User: The target is a FAS1-like dehydratase domain-containing protein from Bacillaceae, and the binder is a 66-residue minibinder. What chemical problem does this site pose?
Target sequence: MELLVGLKTEEIEVTVTEEMIQTYLKAIGEISSIGEGEAPITFLMTFWQKIKIPWLQCYEGFIHGEQMFELREPICAGSSYLCSISLTKRTRKRNLEFLVHTLTISNEGKLIGKATSTLIRKIA
Starting binder sequence: RRYRLRIPFGDRALPFGPGVLPVATGRAVLVDDDDAEYEAQAVFQYDPDADLIAVRVTILRRRRRR

Here is the predicted structure of the unmutated complex.
Amino acid sequence: MELLVGLKTEEIEVTVTEEMIQTYLKAIGEISSIGEGEAPITFLMTFWQKIKIPWLQCYEGFIHGEQMFELREPICAGSSYLCSISLTKRTRKRNLEFLVHTLTISNEGKLIGKATSTLIRKIA
Amino acid sequence: RRYRLRIPFGDRALPFGPGVLPVATGRAVLVDDDDAEYEAQAVFQYDPDADLIAVRVTILRRRRRR
């Protein structure tokens, strides 16, 4: 598959439960926040893991140059989110290639949050 | 509320899948809704029991704006 800016995964729907939030909070050591019904901003990584990216089957050879998270509204237990990942930027500098992928989650057509990963590899 | 976290990882492999380290650590900058910046440390760790990538962020100090 040729890497073109604008490539997008299939969209999936994820229903966030209190159990999912609790499991994540325990994994990051924020047990005092359990029961509040809202996920921390880095919870966005859990949506990333659920999405199959056809053009990125293996991360071997990549360096994770940057990770960004944006959350416009809380991610709440009981809510459902429509999620996808797209290739949003591809640049080349000297012998390095930079690939930027953006996860977006939305609810009822409204953007809720983004997670953006910059991946770097050497060009052969 | 909007936070932006930047985590430059240098030469380390990604923590996302096969062939990556189970833990990756980097420095990060957190930006709040008032454009205040905070220096932070971020740790990416795969949790095999929960089958998830956990990202732990520790605020170290507030940065001065330029």
């Amino acid at each position: 598959m040729e890497l073109l800016v604008g490539l997008k995964t299939e969209e999936i729907e994820v229903t966030v439960t209190e159990e999912m939030i609790q499991t994540y909070l325990k994994a990051i050591g924020e047990i005092s926040s359990i029961g509040e019904g809202e996920a921390p901003i880095t919870f966005l990584m859990t949506f990333w893991q659920k999405i199959k990216i056809p053009w990125l089957q293996c991360y071997e050879g990549f360096i994770h140059g940057e990770q960004m998270f944006e959350l416009r509204e809380p991610i709440c237990a009981g809510s459902s989110y429509l999620c996808s990942i797209s290739l949003t930027k591809r640049t080349r500098k000297r012998n390095l290639e930079f690939l930027v992928h953006t996860l977006t989650i939305s609810n009822e057509g409204k953007l809720i949050g983004k997670a953006t990963s910059t991946l770097i590899r050497k060009i052969a | 509320r909007r936070y932006r976290l930047r985590i430059p990882f240098g030469d380390r492999a990604l923590p996302f899948g096969p062939g990556v380290l189970p833990v990756a650590t980097g420095r990060a900058v957190l930006v709040d809704d008032d454009d205040a910046e905070y220096e932070a440390q971020a740790v990416f760790q795969y949790d095999p029991d929960a089958d998830l990538i956990a990202v732990r962020v520790t605020i170290l100090r507030r940065r001065r704006r330029r």

Expert: The site mixes surfaces that want different things. The target offers greasy and aromatic side chains, such as I41, M45, F62 and F69, which favor nonpolar partners. Close by sit acidic residues, E60, E66 and E70, which favor positive charge or hydrogen bonds. It also presents strand residues 61 to 71, whose backbone can pair with a binder strand. A binder has to satisfy all three at once. Everything here, structures and binding effects alike, is computed; none of these binders has been made or tested in a laboratory.

User: Trial 1 makes four substitutions in the starting design, I7V/F9A/I53P/T58F. Positions 7, 53 and 58 lie in strands and 9 in a loop. What happens?

Expert: Computed binding goes down, and the starting design remains the current lead. In it, binder I7 grazes target G65, E66 and Q67, F9 packs against target H64, and I53 both lies against target Q49 and bonds to it through its backbone. T58 has no lasting contact. The model settles on no trustworthy pose for the variant, so its new contacts can't be read. Proline generally fits poorly inside a strand, so I53P may contribute, but four changes arrive together and none can be singled out.

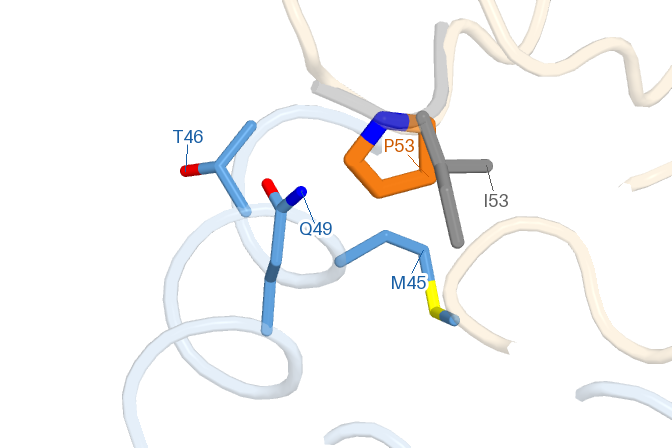
Close-up of I53P from trial 1, with the old side chain in gray, the new one in orange and target residues M45, T46 and Q49 in blue. Each close-up shows one of several predicted models, with close polar atoms joined by dashes; some don't hold up in repeat predictions, and the text doesn't count them.

User: Trial 2 returns to the starting design and tries L14I/V55F, one change of shape in a loop and one gain of bulk in strand 5. Does the site accept them?

Expert: The pair is predicted to weaken binding, so the current lead stays. Binder L14 rests on target Y59, H64 and L119. V55 bonds through its backbone to target Y24 and T42 while its side chain meets T42 and M45. No reliable pose emerges for the variant. Phenylalanine is much larger than valine and may crowd this spot, though the trial can't separate it from L14I.

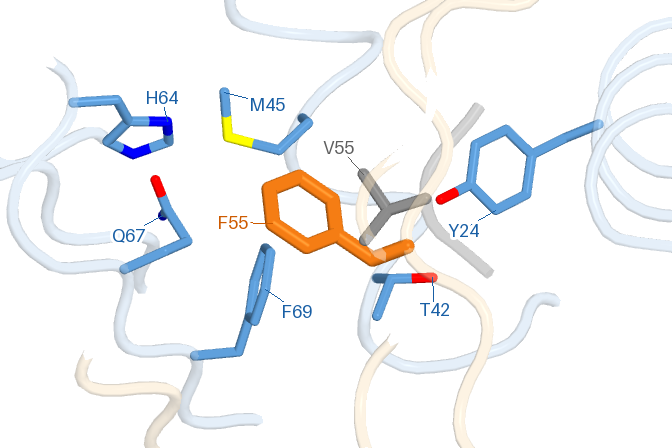
Close-up of V55F from trial 2, with target residues Y24, T42, M45, H64, Q67 and F69.

User: Trial 3 places leucine at two positions of the starting design, F9L/A13L. One removes an aromatic ring from a loop and the other enlarges a strand residue. What is the effect?

Expert: Predicted binding is stronger, and both substitutions carry forward in a new current lead. L9 keeps the contact with target H64 and adds a backbone-to-backbone hydrogen bond with target G65. At 13, alanine only brushes target F62, whereas leucine packs against it. Binder G10 also gains a backbone bond with G65. Leucine's larger nonpolar surface probably suits F62, but the two changes aren't tested apart.

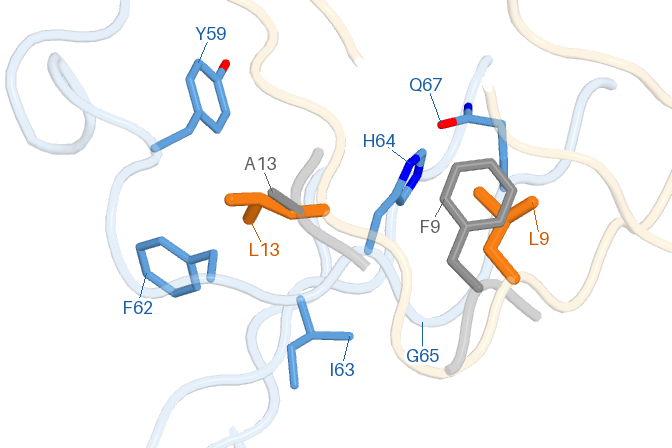
Close-up of F9L and A13L from trial 3, with target residues Y59, F62, I63, H64, G65 and Q67.

User: Trial 4 works on strand 5 of that lead with A54N/R56K. One swaps a small nonpolar residue for a polar one; the other keeps a positive charge. How does the pair fare?

Expert: It is predicted to destabilize the complex by a large margin, and the current lead is kept. There, binder A54 sits against target A27, and the side chain of R56 lies along target I28. The variant has no pose firm enough to show what replaces those contacts. Polar asparagine may be a poor match for nonpolar A27, but R56K changes at the same time, so the blame can't be assigned.

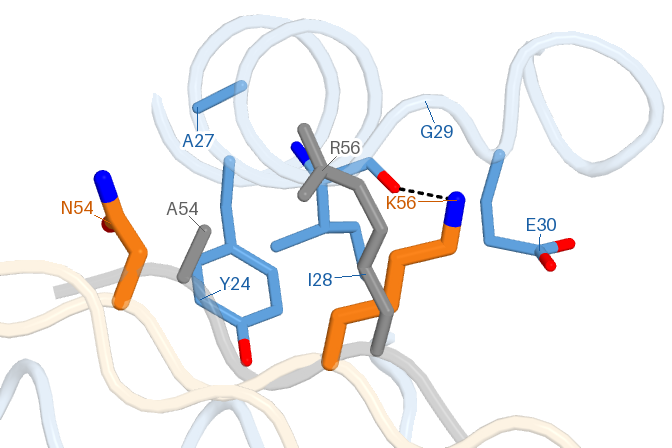
Close-up of A54N and R56K from trial 4, with target residues Y24, A27, I28, G29 and E30.

User: Trial 5 changes the binder's first strand and the residue leading into it, R1H/L5Y. Does an aromatic at 5 help?

Expert: Not in this pair: computed binding goes down sharply, and the lead is unchanged. Y5 keeps leucine's backbone bond and its packing with target F69, and even adds contacts with target I41 and T42. H1, however, loses arginine's backbone bond to target R72 and merely skims L71 and R72. Elsewhere, binder R2 leaves R72 and G10 gives up its bond with G65. Tyrosine's extra size and polarity may be costly here, yet these contacts don't really account for so large a drop.

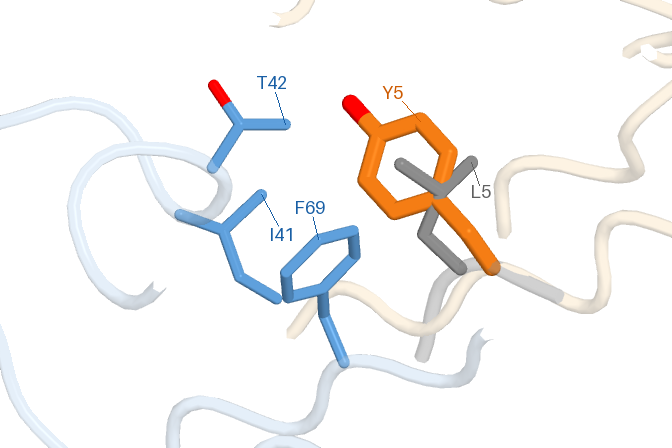
Close-up of L5Y from trial 5, with target residues I41, T42 and F69.

User: Trial 6 combines I7V/L13A/L52D/I53R. Two nonpolar residues shrink, and two in strand 5 become charged. What do the predictions say?

Expert: Predicted binding is far weaker, so none of the four is kept. In the lead, binder I7 packs on target F69 and pairs by backbone with Q67, L13 covers F62, L52 meets Y24, and I53 touches M45 and Q49, with a backbone bond to the latter. The model can't place the variant with any certainty. Charge at 52 and 53 plausibly clashes with the nonpolar character of this area, but the smaller side chains at 7 and 13 could matter too.

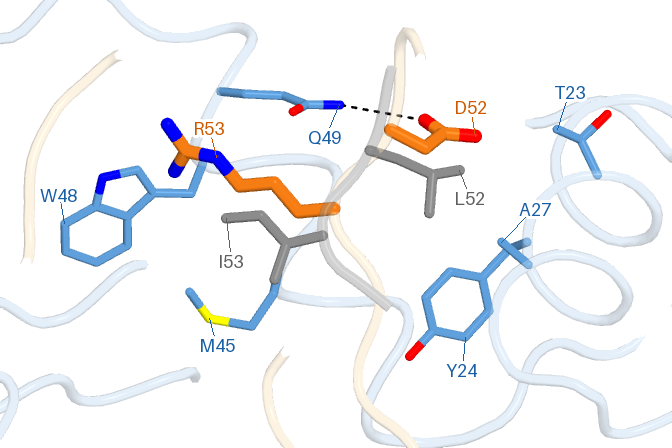
Close-up of L52D and I53R from trial 6, with target residues T23, Y24, A27, M45, W48 and Q49.

User: Trial 7 is gentler, with L9I/I53A. Every side chain stays nonpolar. Is that enough?

Expert: No; the substitutions are predicted to weaken binding, and the current lead holds. I9 loses both leucine's packing on target H64 and the backbone bond with G65. A53 retains the backbone bond and contact with target Q49 but no longer reaches M45, as its smaller size would suggest. A side-chain hydrogen bond from binder Q45 to the backbone of target A27 appears, and A54 moves from A27 to Y24, while R12 loses its backbone bond with H64. Which substitution costs more is unresolved.

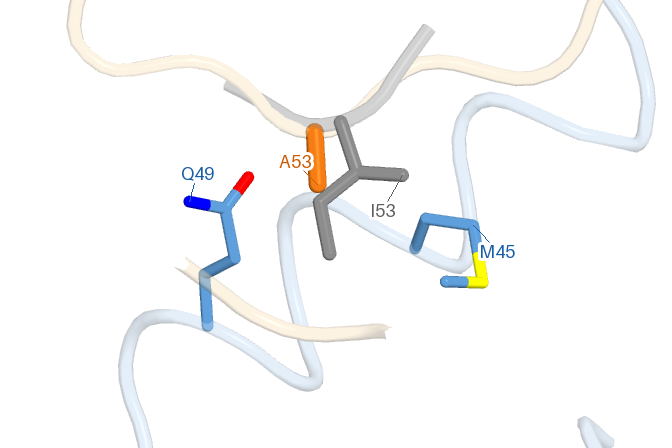
Close-up of I53A from trial 7, with target residues M45 and Q49.

User: Trial 8 introduces two acidic residues, Y3E/G17D, in strand 1 and a loop. How does the complex respond?

Expert: The pair is predicted to stabilize the complex, and E3 and D17 both enter the new current lead. The contacts offer little explanation. Position 3 keeps the same backbone bond with target L71, and D17 only grazes target Y59, where glycine has no steady contact. Binder R12 even loses a backbone bond with H64. The gain belongs to the pair, and its cause remains open.

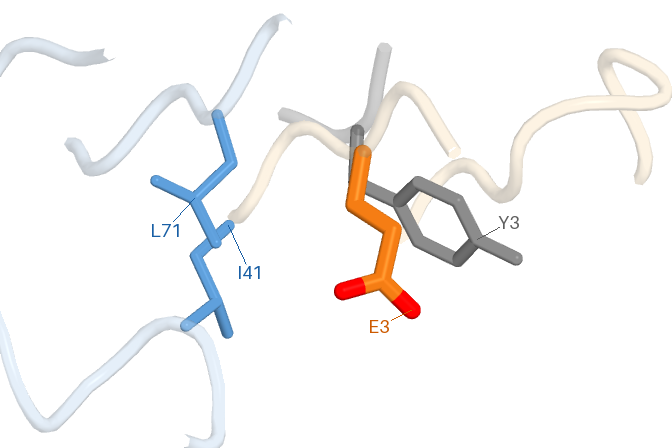
Close-up of Y3E from trial 8, with target residues I41 and L71.

User: Trial 9 makes the new lead greasier with E3M/I7L/D17V/L52I. Do more nonpolar side chains pay off?

Expert: Computed binding goes down, and the lead stands, even though several contacts look richer. M3 packs on target I41 and T42, V17 packs on Y59, and I52 reaches T23 and T46 as well as Y24. But the whole pose shifts. Position 3 trades its backbone bond with L71 for one with F69, and position 7 moves from Q67 and F69 to H64 and G65. Binder R4 leaves E70 for a salt bridge with E66, R1 gains a backbone bond with L71, R2 loses R72, and L5 loses I41. Added greasy contact apparently doesn't compensate for the altered pairing, though no single change can be blamed.

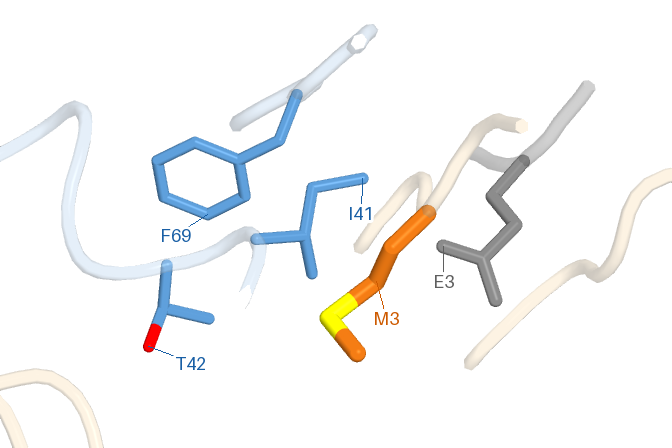
Close-up of E3M from trial 9, with the old binder laid onto the new pose and target residues I41, T42 and F69.

User: Trial 10 removes two charges from the lead, R6F/D11A, one in each of the first two strands. What does that do?

Expert: Almost nothing: predicted binding is about the same, so the current lead is retained. Binder R6 packs on target E66 and M68 and forms a salt bridge with E66; F6 keeps only M68. A11 preserves the backbone bond that D11 makes with target H64. Around them, L13 picks up Y59 and H64, while F16 drops M45. Phenylalanine's nonpolar contact with M68 may help offset the lost charge pair.

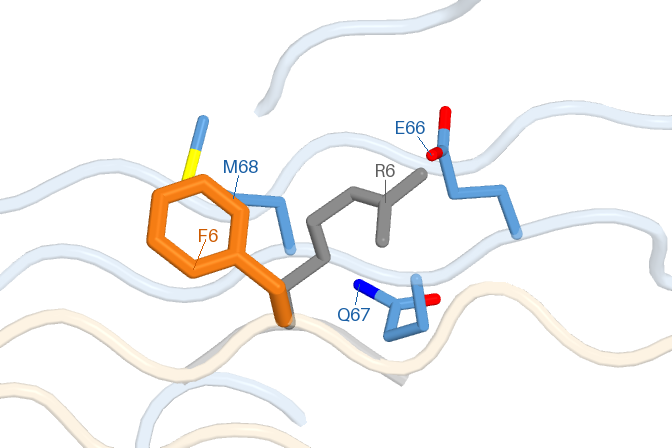
Close-up of R6F from trial 10, with target residues E66, Q67 and M68.

User: Trial 11 tests L14A/T25I, shrinking a loop residue and making a strand residue greasier. Does the interface notice?

Expert: Computed binding barely moves, and the lead is unchanged. Binder L14 packs on target Y59 and H64, whereas A14 just skims H64. Position 25 has no steady contact with the target before or after. Leucine's bulk at 14 may therefore add little to the predicted binding, unless T25I hides a loss.

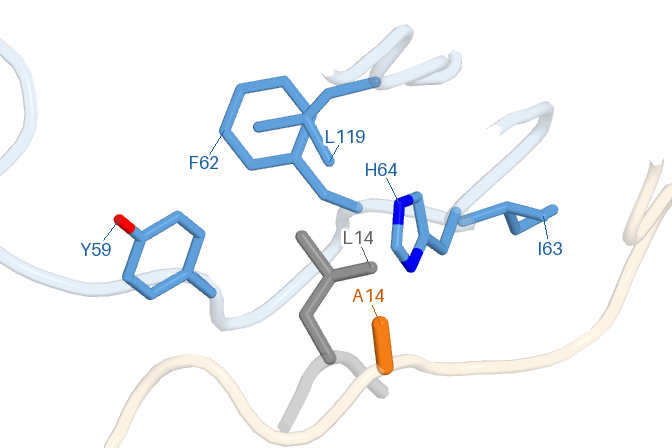
Close-up of L14A from trial 11, with target residues Y59, F62, I63, H64 and L119.

User: Trial 12 alters one side of the lead more broadly, R4K/R6V/L9V/L14I. Can the site absorb all four?

Expert: The set is predicted to destabilize the complex, and the current lead survives intact. All four positions lose their steady contacts: R4 with target E70, R6 with E66 and M68, L9 with H64 and G65, and L14 with Y59 and H64. The pose shifts, bringing binder A28 and V29 against target Q67 and M68 while E3 loses L71, L5 loses I41 and R2 loses R72. V6 can't form a salt bridge, but R6F also lacks one and holds level in trial 10, so missing charge at 6 is not a sufficient explanation.

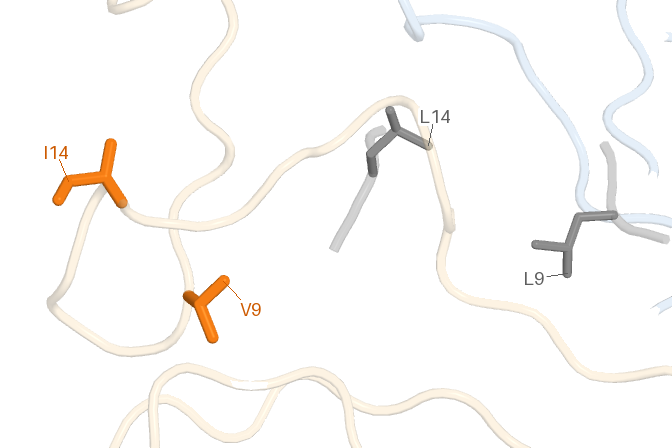
Close-up of L9V and L14I from trial 12, with the old binder laid onto the new pose and no target residue near enough to be drawn.

User: Trial 13 enlarges two strand positions, L13Y/A54V. Is there room?

Expert: Apparently so, since predicted binding stays level, but without a gain the lead isn't replaced. Y13 brushes target H64, where leucine in this lead has no steady contact. V54 exchanges A54's contact with target A27 for Y24 and I28, and binder L52 lets go of Y24. Nonpolar valine seems compatible with this patch, although a gain at one position could mask a loss at the other.

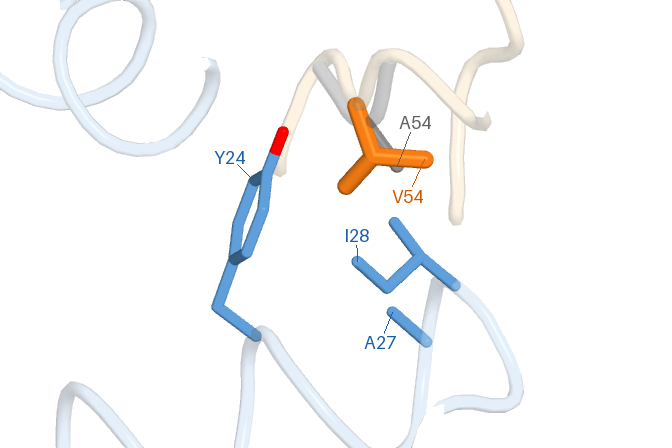
Close-up of A54V from trial 13, with target residues Y24, A27 and I28.

User: Trial 14 spreads four substitutions over the lead, P8R/D11A/V20P/Q45F. They add a positive charge, remove a negative one, and place a proline in a loop and an aromatic in strand 4. What follows?

Expert: Predicted binding is stronger, and all four go into the new current lead. P20 now packs on target M45, W48 and Y59 and bonds through its backbone to H64, where valine has no steady contact. F45, replacing an equally uninvolved glutamine, covers target A27 and I28, a sensible match of nonpolar surfaces. R8 grazes G65 and E66 just as proline does, and A11 keeps the backbone bond with H64. Binder L13 gains Y59 and a backbone bond with F62, and R12 gains I63, while I7 loses Q67 and F16 loses M45 and Y59. The new contacts at 20 and 45 are suggestive, but the trial doesn't isolate them.

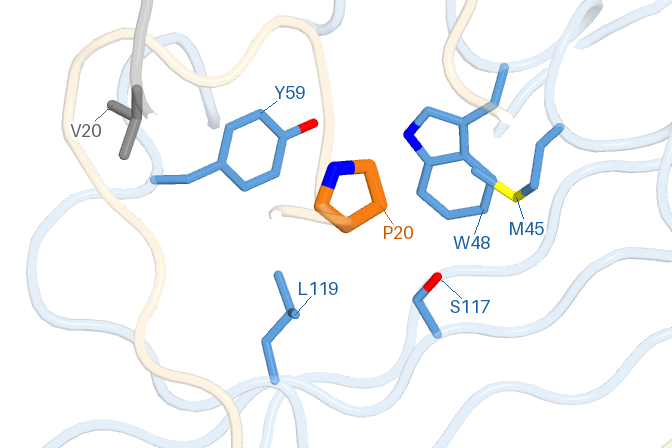
Close-up of V20P from trial 14, with the old binder laid onto the new pose and target residues M45, W48, Y59, S117 and L119.

User: Trial 15 repeats L14A/T25I, now in this changed background. Does the answer differ?

Expert: It doesn't: computed binding is again essentially flat, and the lead stays put. Here binder L14 only grazes target Y59 and E60, and A14 still touches Y59 lightly, so there is little to lose. T25 and I25 both lack steady contact. G10 loses its backbone bond with H64, P20 loses Y59 and L21 loses M45, yet the prediction hardly registers these changes.

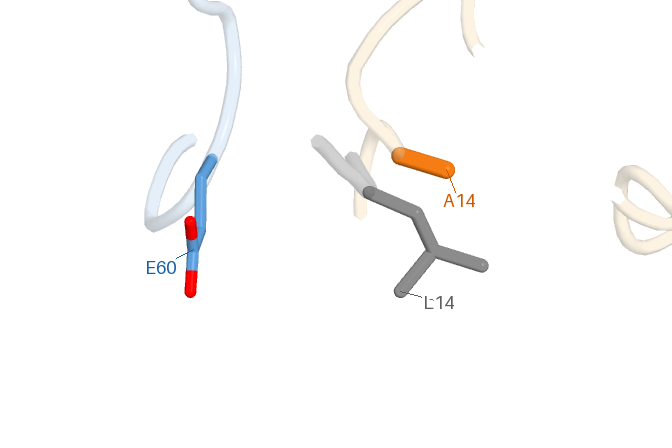
Close-up of L14A from trial 15, with target residue E60.

User: Trial 16 brings R6F back, this time beside a loop change, R6F/V23P. What is the result?

Expert: No meaningful change in predicted binding, so R6 and V23 remain in the lead. As before, F6 holds target M68 and gives up E66 with its salt bridge. Position 23 has no steady target contact either way. Binder I7 regains Q67, and F16 regains M45 and Y59, while G10 and A11 lose backbone bonds with H64 and R12 loses I63. An aromatic at 6 again looks like a workable alternative to the charge.

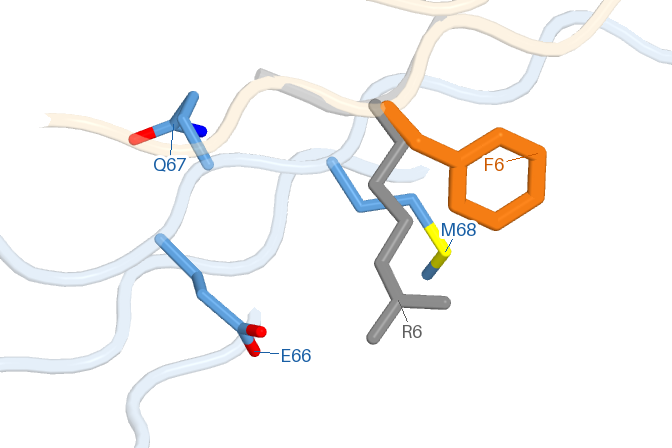
Close-up of R6F from trial 16, with target residues E66, Q67 and M68.

User: Trial 17 replaces two strand 1 arginines with glutamine, R4Q/R8Q. The target is acidic here, so does losing positive charge matter?

Expert: Not noticeably; computed binding is on a par with the lead, which is kept. Q4 still packs on target E70. Q8 does more than graze, packing on target E66 and hydrogen-bonding to it. I7 picks up Q67, while L21 loses M45 and H64. Glutamine is uncharged but polar, which may be enough beside these acids.

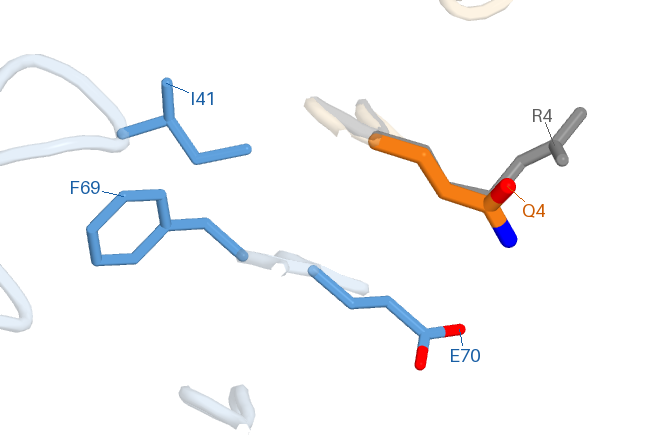
Close-up of R4Q from trial 17, with target residues I41, F69 and E70.

User: Trial 18 keeps the charge at 4 but changes its carrier, and alters a loop proline, R4K/P15N. How does it compare?

Expert: It comes out about even in predicted binding, and the lead is not displaced. K4 packs on target E70 as arginine does. P15 packs on target E60, while N15 only skims C58, Y59 and E60. Binder R2 loses its salt bridge with E70, G10 its backbone bond with H64, and P20 its contact with Y59. The contact list looks poorer, and nothing in it explains why the prediction holds steady.

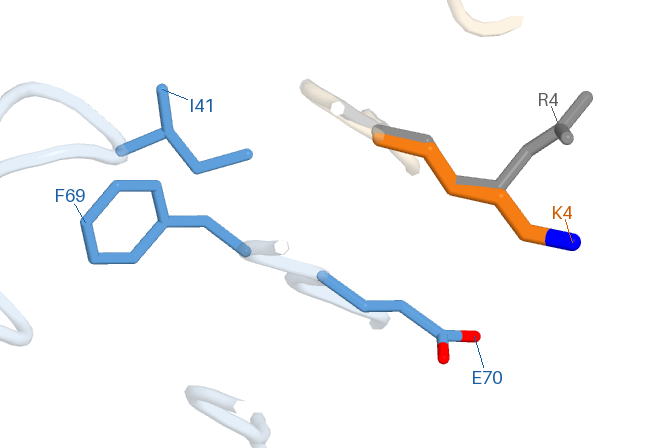
Close-up of R4K from trial 18, with target residues I41, F69 and E70.

User: Which design is the overall best, and how does it differ from the start?

Expert: It is the lead established in trial 14. It carries Y3E/P8R/F9L/D11A/A13L/G17D/V20P/Q45F and is predicted to bind far more strongly than the starting design.
Final binder sequence: RRERLRIRLGARLLPFDPGPLPVATGRAVLVDDDDAEYEAQAVFFYDPDADLIAVRVTILRRRRRR

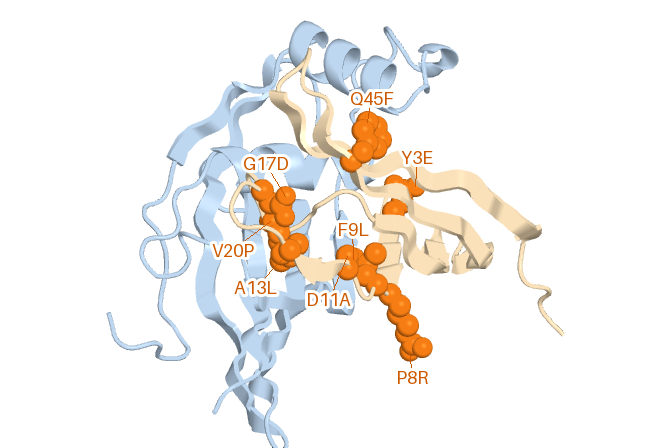
The whole final complex, with the target in pale blue, the binder in pale orange and the side chains that differ from the start as orange spheres.

User: What, then, does this target want from a binder?

Expert: The predictions favor a first strand that pairs by backbone with the target's strand: binder E3 with L71, L5 with F69, I7 with Q67 and L9 with G65. Leucine is the favored residue at 5 and 9, and isoleucine at 7. Alternatives there appear only in weaker combinations, so the cost of each alone is unknown. Leucine at 13 suits F62, though tyrosine holds level in one pair.

Strand 5 should stay nonpolar. L52, I53 and V55 serve target Y24, T42, M45, T46 and Q49, and every combination altering them is predicted to be weaker, including the one that puts charge at 52 and 53. Position 54 wants something small and nonpolar: valine is tolerated in one pair, while asparagine belongs to a pair with a large predicted loss. F45 over A27 and I28, and P20 against M45, W48 and Y59, are promising, but their gain is shared with two other substitutions.

Beside E66 and E70 there is more freedom. Arginine, lysine or glutamine can serve at 4, although lysine also appears in one weaker set. Arginine or phenylalanine works at 6, and arginine or glutamine at 8. At 14, alanine costs little, whereas isoleucine occurs only in weaker combinations. What the predictions advise against is charge in the greasy strand 5 patch, and greasy additions that shift the strand pairing, since extra contacts alone don't ensure stronger predicted binding.